Student: The target is methyl-accepting chemotaxis protein III from Ralstonia: MHEVRTSTGRVSEIVTEIAAASDEQTRGIEQVNVAVAEMGEVTQRNAVLVEEAAAAANSLEEQADLLRNKVSIFKLQ
The starting minibinder is: SKLKAALKKADDYAKEVDKDQADIRKKLAKNKKELEKLIKMVEEGKLEEVIEPLEKLRKDAKKVKKEVKKFAKKAAKDQKEVLKALKEAKANN

Predicted starting complex, target first:
């Protein structure tokens, strides 16, 4: 009787430990899935910034060129 | 663990990207304000005073264009490394 109860207790402890380890692995995998989704959002925001910044820099260069030409023409008058 | 290290890498990357984006946007805003100032000075007839600041602004605008390209390349490279670390940590878990 004592050996049977000890063996049953041991199996119950092992099953509990396996379940806890499985839950921890599941939570870790979910955290990775969230991080991957966040990387996708960061990628999209980076692409938007690059397009907006390039357009703004080009527009500023064009406006500066027009202003310089205006200054050059005015000085000749 | 590998999971914790990979997740920290992802968080650090996101924070670094946010900081770099804010820095680029601030420089763009500063250059736009300077251009507006120089336009007003030209309209007021201060043509000689505008020449040197305008040339500096053209150089500053070119620097921001280079910074954006460098940011795009670094962000893309770092993202690939973070995704690789996350996938490896997931596979080994």
């Amino acid at each position: 009787m004592h050996e049977v109860r000890t063996s049953t207790g041991r199996v119950s402890e092992i099953v509990t430990e396996i379940a806890a380890a499985s839950d921890e692995q599941t939570r870790g995998i979910e955290q990775v899935n969230v991080a991957v989704a966040e990387m996708g959002e960061v990628t999209q925001r980076n692409a938007v910034l690059v397009e907006e910044a390039a357009a703004a820099a080009n527009s500023l260069e064009e406006q500066a060129d027009l202003l310089r030409n205006k200054v050059s023409i005015f000085k000749l008058q | 663990s590998k999971l914790k290290a990979a997740l920290k890498k992802a968080d650090d990357y996101a924070k670094e990207v946010d900081k770099d984006q804010a820095d680029i946007r601030k420089k763009l805003a500063k250059n736009k304000k300077e251009l507006e100032k120089l336009i007003k000075m030209v309209e007021e007839g201060k043509l000689e005073e505008v020449i040197e600041p305008l040339e500096k602004l053209r150089k500053d605008a070119k620097k921001v264009k280079k910074e954006v390209k460098k940011f795009a390349k670094k962000a893309a490279k770092d993202q690939k490394e973070v995704l690789k670390a996350l996938k490896e940590a997931k596979a080994n878990n």

Tutor: All structures and changes in binding discussed here are computed predictions, unconfirmed by measurement.

Student: The binder's Q21, in helix 1, hydrogen-bonds to the target's N46 and lies against its L49. Does Q21S raise binding?

Tutor: It doesn't; predicted binding falls. The candidate has no reliably modelled pose, but serine is probably too short to reach those partners.

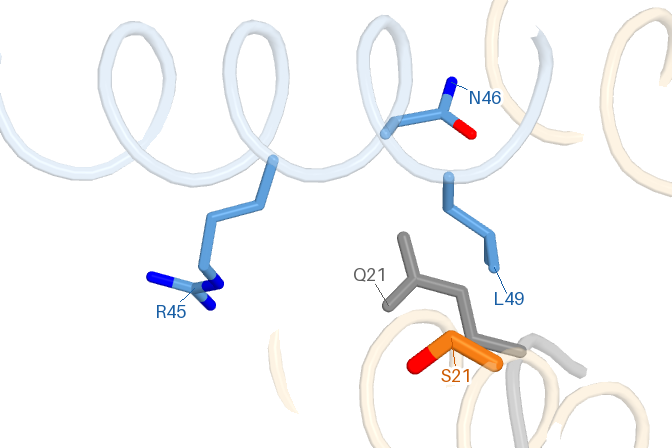
Q21S beside target R45, N46 and L49, with the old side chain gray, the new one orange and target residues blue. The close-ups each come from a single predicted structure, whose polar contacts are dashed; the text counts only contacts that most of the models share.

Student: L7, also in helix 1, rests on the target's Q31 and V32. Does L7E strengthen or weaken the complex?

Tutor: It is predicted to weaken it, leaving the pose uncertain. A charged carboxylate is likely a poor neighbor for valine.

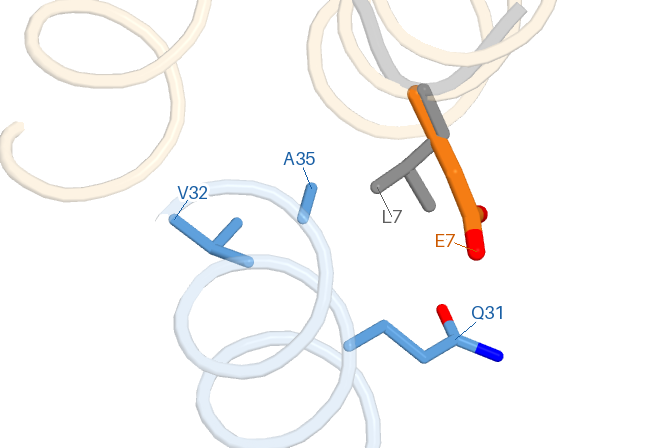
L7E near target Q31, V32 and A35.

Student: Return to Q21 and its contacts with target N46 and L49. How does Q21R affect affinity?

Tutor: Predicted affinity increases, and this candidate becomes the parent. Arginine keeps both contacts and adds packing against the target's R45, while the binder's I24 gains target L49 and its V17 loses target V42. The long side chain may add enough contact to outweigh having two positive charges close together.

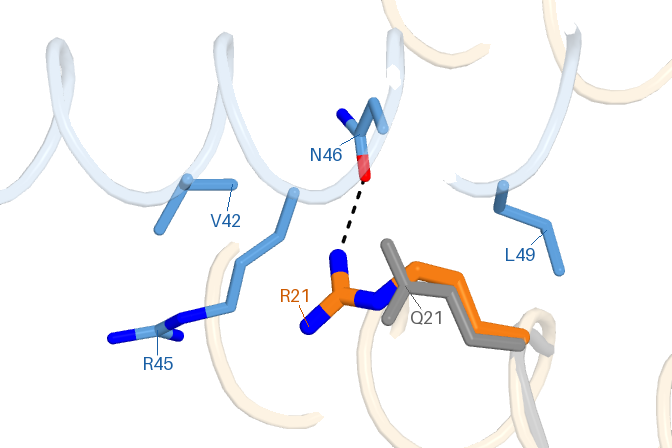
Q21R with target V42, R45, N46 and L49.

Student: L3, near the start of helix 1, sits on the target's G28. Does L3V make the binder stickier?

Tutor: Yes, stickier in the prediction, so V3 carries forward. Valine touches target V32 as well as G28, suggesting that its compact shape fits this shallow spot better.

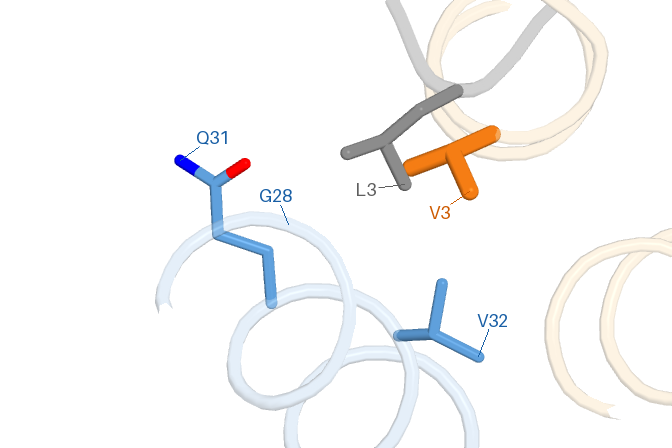
L3V near target G28, Q31 and V32.

Student: In helix 1 of this parent, Y13 contacts target M39 and V42 and hydrogen-bonds to N46. Does Y13F raise binding?

Tutor: No, computed binding drops. The ring keeps its packing, but the hydrogen bond goes with the hydroxyl, which probably explains the drop. The binder's V82 also loses target M39.

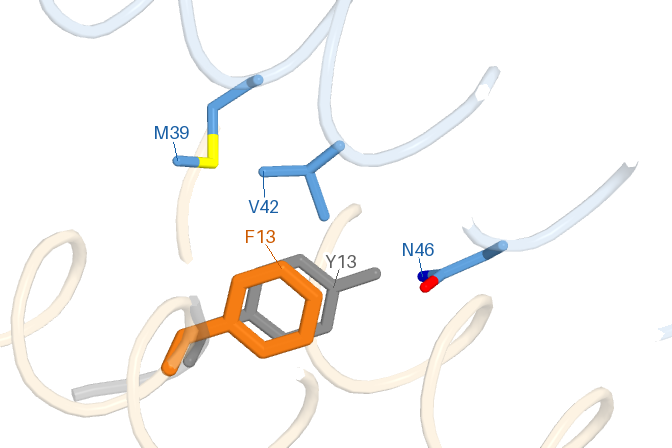
Y13F with target M39, V42 and N46.

Student: Q79, in helix 2, hydrogen-bonds to the target's T43 and the backbone of its M39. Does Q79E strengthen or weaken the complex?

Tutor: It strengthens the modelled complex and joins the parent. Glutamate lies against both residues and keeps the bond to T43, though not the backbone one. These contacts don't clearly explain the gain.

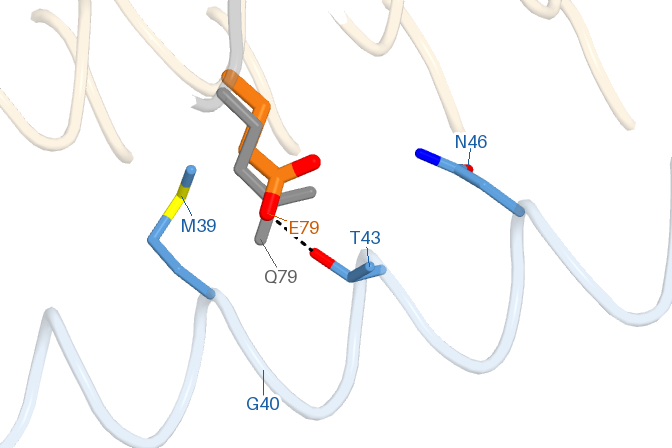
Q79E near target M39, G40, T43 and N46.

Student: The binder's own V42, late in helix 1, touches target L67. What does V42A do to affinity?

Tutor: It has no discernible predicted effect, so the parent stays. Alanine only grazes L67, and the binder's L28 and V50 lose target A57 and V71, respectively. This packing seems dispensable.

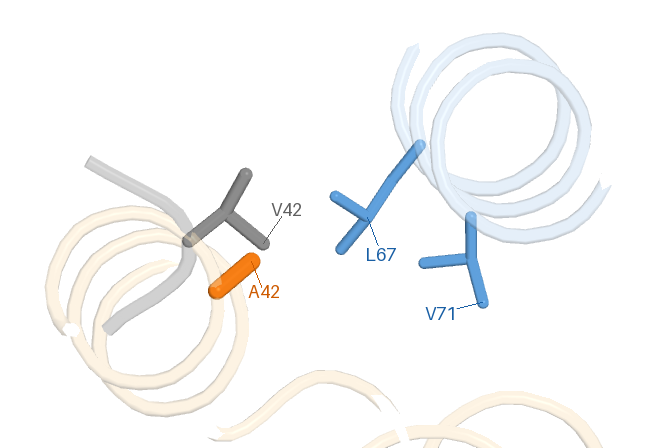
Binder V42A near target L67 and V71.

Student: L7 currently leans on the target's Q31. Does L7A make the binder stickier?

Tutor: No, it is expected to be less sticky. Alanine makes no lasting contact with the target, and new contacts elsewhere don't compensate. Together with L7E, this suggests the position needs nonpolar bulk.

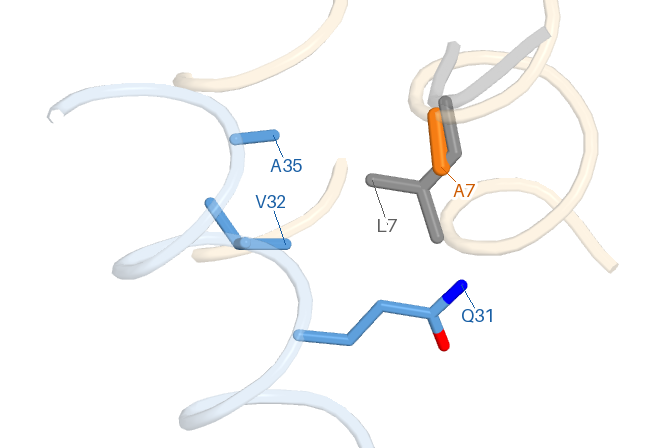
L7A near target Q31, V32 and A35.

Student: E79 lies against target M39 and T43, with a hydrogen bond to T43. Does E79A raise binding?

Tutor: It doesn't; predicted binding is flat, and E79 stays. Alanine hardly reaches either residue, while the binder's V17 and I51 gain target N46 and K75, respectively. So the T43 bond looks optional, and the earlier gain may owe more to removing glutamine than to adding glutamate.

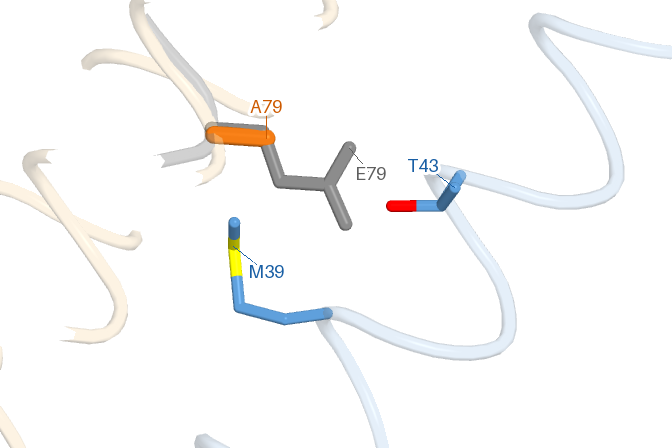
E79A with target M39 and T43.

Student: K90, late in helix 2, covers target I29 and V32 and hydrogen-bonds to N33. Does K90L strengthen or weaken the complex?

Tutor: Neither, by the prediction, so the parent is unchanged. Leucine keeps the packing without the hydrogen bond. Lysine's hydrocarbon stem may be its useful part here.

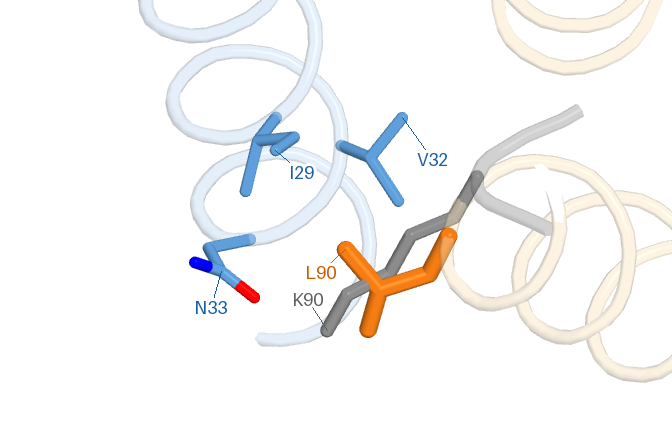
K90L with target I29, V32 and N33.

Student: R21 rests on target R45 and L49 and bonds to N46. How does R21Y affect affinity?

Tutor: Predicted affinity decreases sharply, and no dependable pose emerges. A rigid ring probably cannot follow arginine's path to N46.

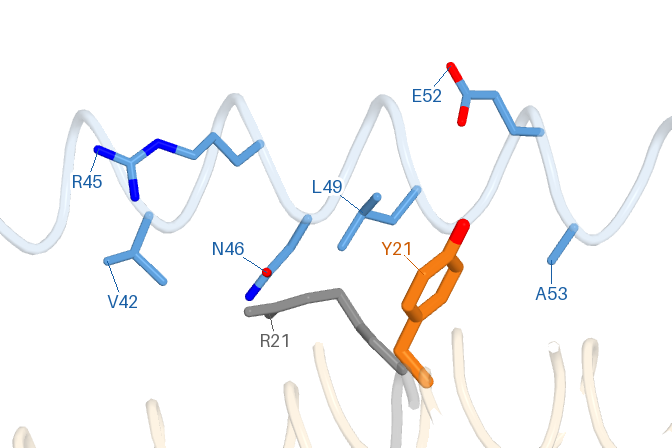
R21Y among target V42, R45, N46, L49, E52 and A53.

Student: L86, in helix 2, nestles against target V32, A35 and V36. Does L86H make the binder stickier?

Tutor: No, far less sticky in the prediction, with no trustworthy pose. All three partners are nonpolar, so histidine would likely bury its polar nitrogens with nothing to bond to.

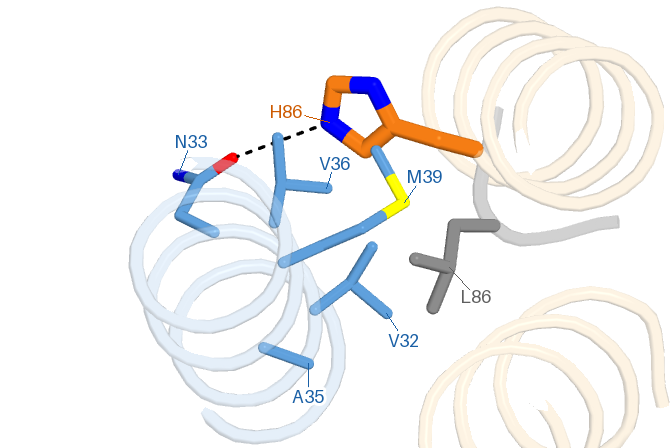
L86H among target V32, N33, A35, V36 and M39.

Student: Take R21 again, with its contacts to target R45, N46 and L49. Does R21V raise binding?

Tutor: It doesn't; computed binding falls steeply, and the pose is unresolved. Valine is short and its side chain cannot hydrogen-bond. Arginine, glutamine, serine, tyrosine and valine together suggest a need for length, flexibility and a polar tip.

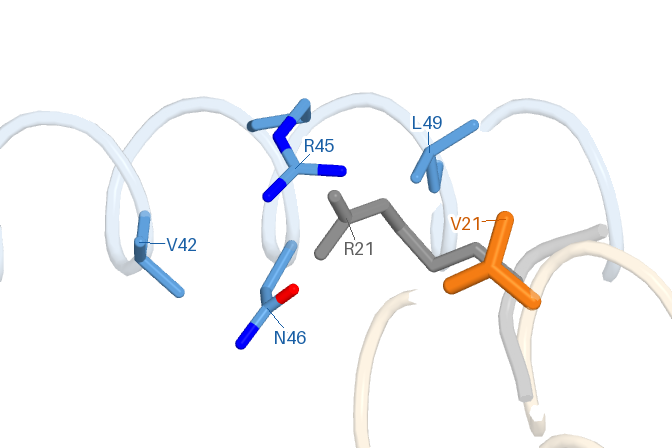
R21V near target V42, R45, N46 and L49.

Student: The binder's V42 touches target L67, its E55 in helix 2 forms a salt bridge with target R68, and its K90 contacts target I29, V32 and N33. Do V42A, E55D and K90L together strengthen or weaken the complex?

Tutor: They are predicted to strengthen it, and all three enter the parent. A42 grazes L67, D55 keeps the salt bridge, and L90 keeps I29 and V32 but loses the N33 bond. Nearby, the binder's L47 gains target V71, and its L57 shifts from target L60 to A64, so the helices may settle differently. V42A and K90L were each neutral alone, but E55D never appears alone, so no single substitution can take the credit.

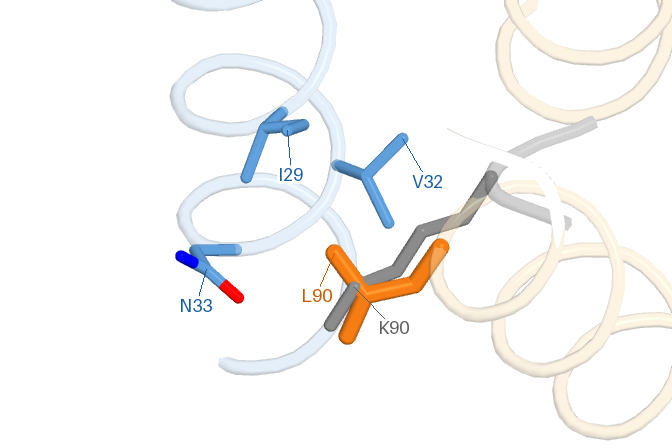
K90L, one of this candidate's three substitutions, with target I29, V32 and N33.

Student: In helix 1, L38 skims target L67. In helix 2, K65 touches target A57, hydrogen-bonds to N58 and pairs with E61, while A75 skims target N46. How do L38M, K65R and A75Q together affect affinity?

Tutor: Predicted affinity decreases greatly. M38 still only skims L67, and R65 keeps both polar links. Q75 now presses on target N46, and the binder's Y13 and R21 both lose their hydrogen bonds to it. Crowding at N46 is a plausible cause, though the three substitutions aren't separated.

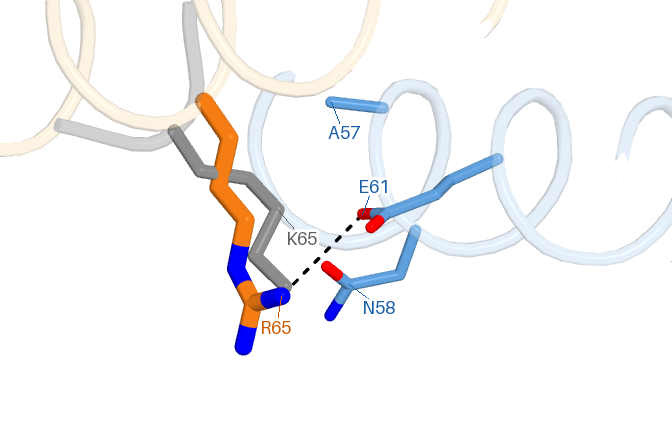
K65R, one of this candidate's three substitutions, with target A57, N58 and E61.

Student: N93, in the binder's terminal loop, makes a backbone hydrogen bond with target Q25. Does N93S make the binder stickier?

Tutor: No, it is predicted to be about equally sticky, and N93 stays. Serine keeps the bond, presumably because a backbone interaction depends little on the side chain.

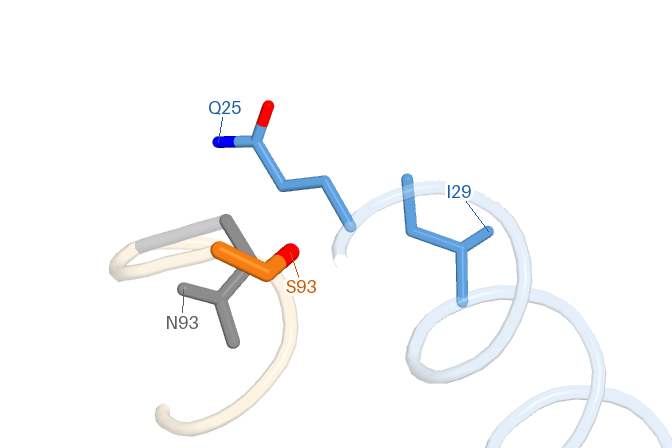
N93S near target Q25 and I29.

Student: A10, in helix 1, just brushes target M39. In helix 2, I51 rests on target V71 and K75, and R58 contacts target A64 and forms a salt bridge with D65, close to R68. Do A10F, I51R and R58H together raise binding?

Tutor: They don't; predicted binding falls, so the parent stands. F10 gains target A35, E38 and M39. H58 touches target E61, A64, D65 and R68, trading the salt bridge for a hydrogen bond to R68. R51 has no stable contact. Losing isoleucine's packing or the salt bridge may outweigh the additions, but neither change is isolated.

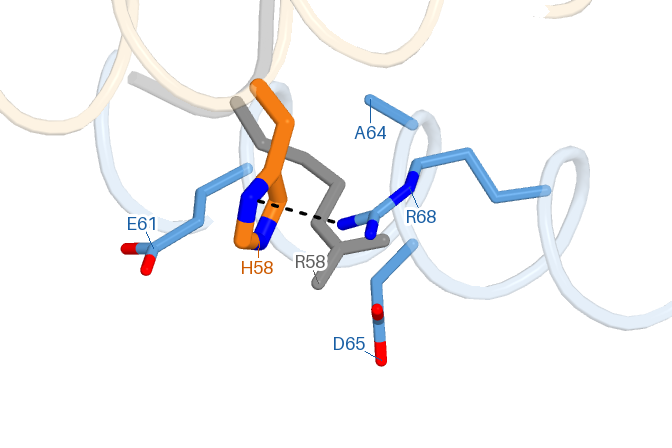
R58H, one of this candidate's three substitutions, with target E61, A64, D65 and R68.

Student: Which design is best overall?

Tutor: The one carrying L3V, Q21R, V42A, E55D, Q79E and K90L. It has a confidently modelled interface and is predicted to bind far better than the start: SKVKAALKKADDYAKEVDKDRADIRKKLAKNKKELEKLIKMAEEGKLEEVIEPLDKLRKDAKKVKKEVKKFAKKAAKDEKEVLKALKEALANN

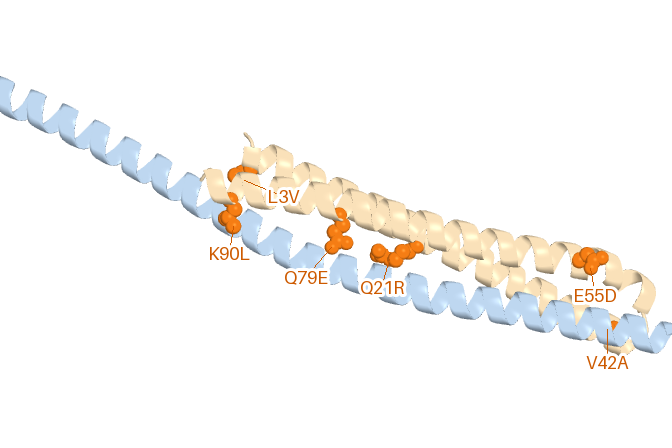
The whole final complex, with the target pale blue, the binder pale orange and side chains that differ from the start as orange spheres.

Student: What does this target want from a binder?

Tutor: The predictions favor nonpolar packing along the target's helical surface, with well-placed polar contacts. Around target G28 through V36, they favor compact valine at binder position 3 and leucine at 7 and 86. At target N46, they favor hydrogen bonds from the binder's Y13 and the long, flexible R21.

Farther along, the model has the binder's L28, L35, L47, I51, L54 and F71 continuing the packing, and its D55, R58 and K65 pairing with target R68, D65 and E61, respectively, though none of these is varied alone. Binder positions 42, 79, 90 and 93 tolerate some change.

The predictions argue against shrinking or charging the binder's L7, putting a polar ring at 86, removing Y13's hydroxyl, placing a short or aromatic residue at 21 and, more tentatively, crowding the target's N46.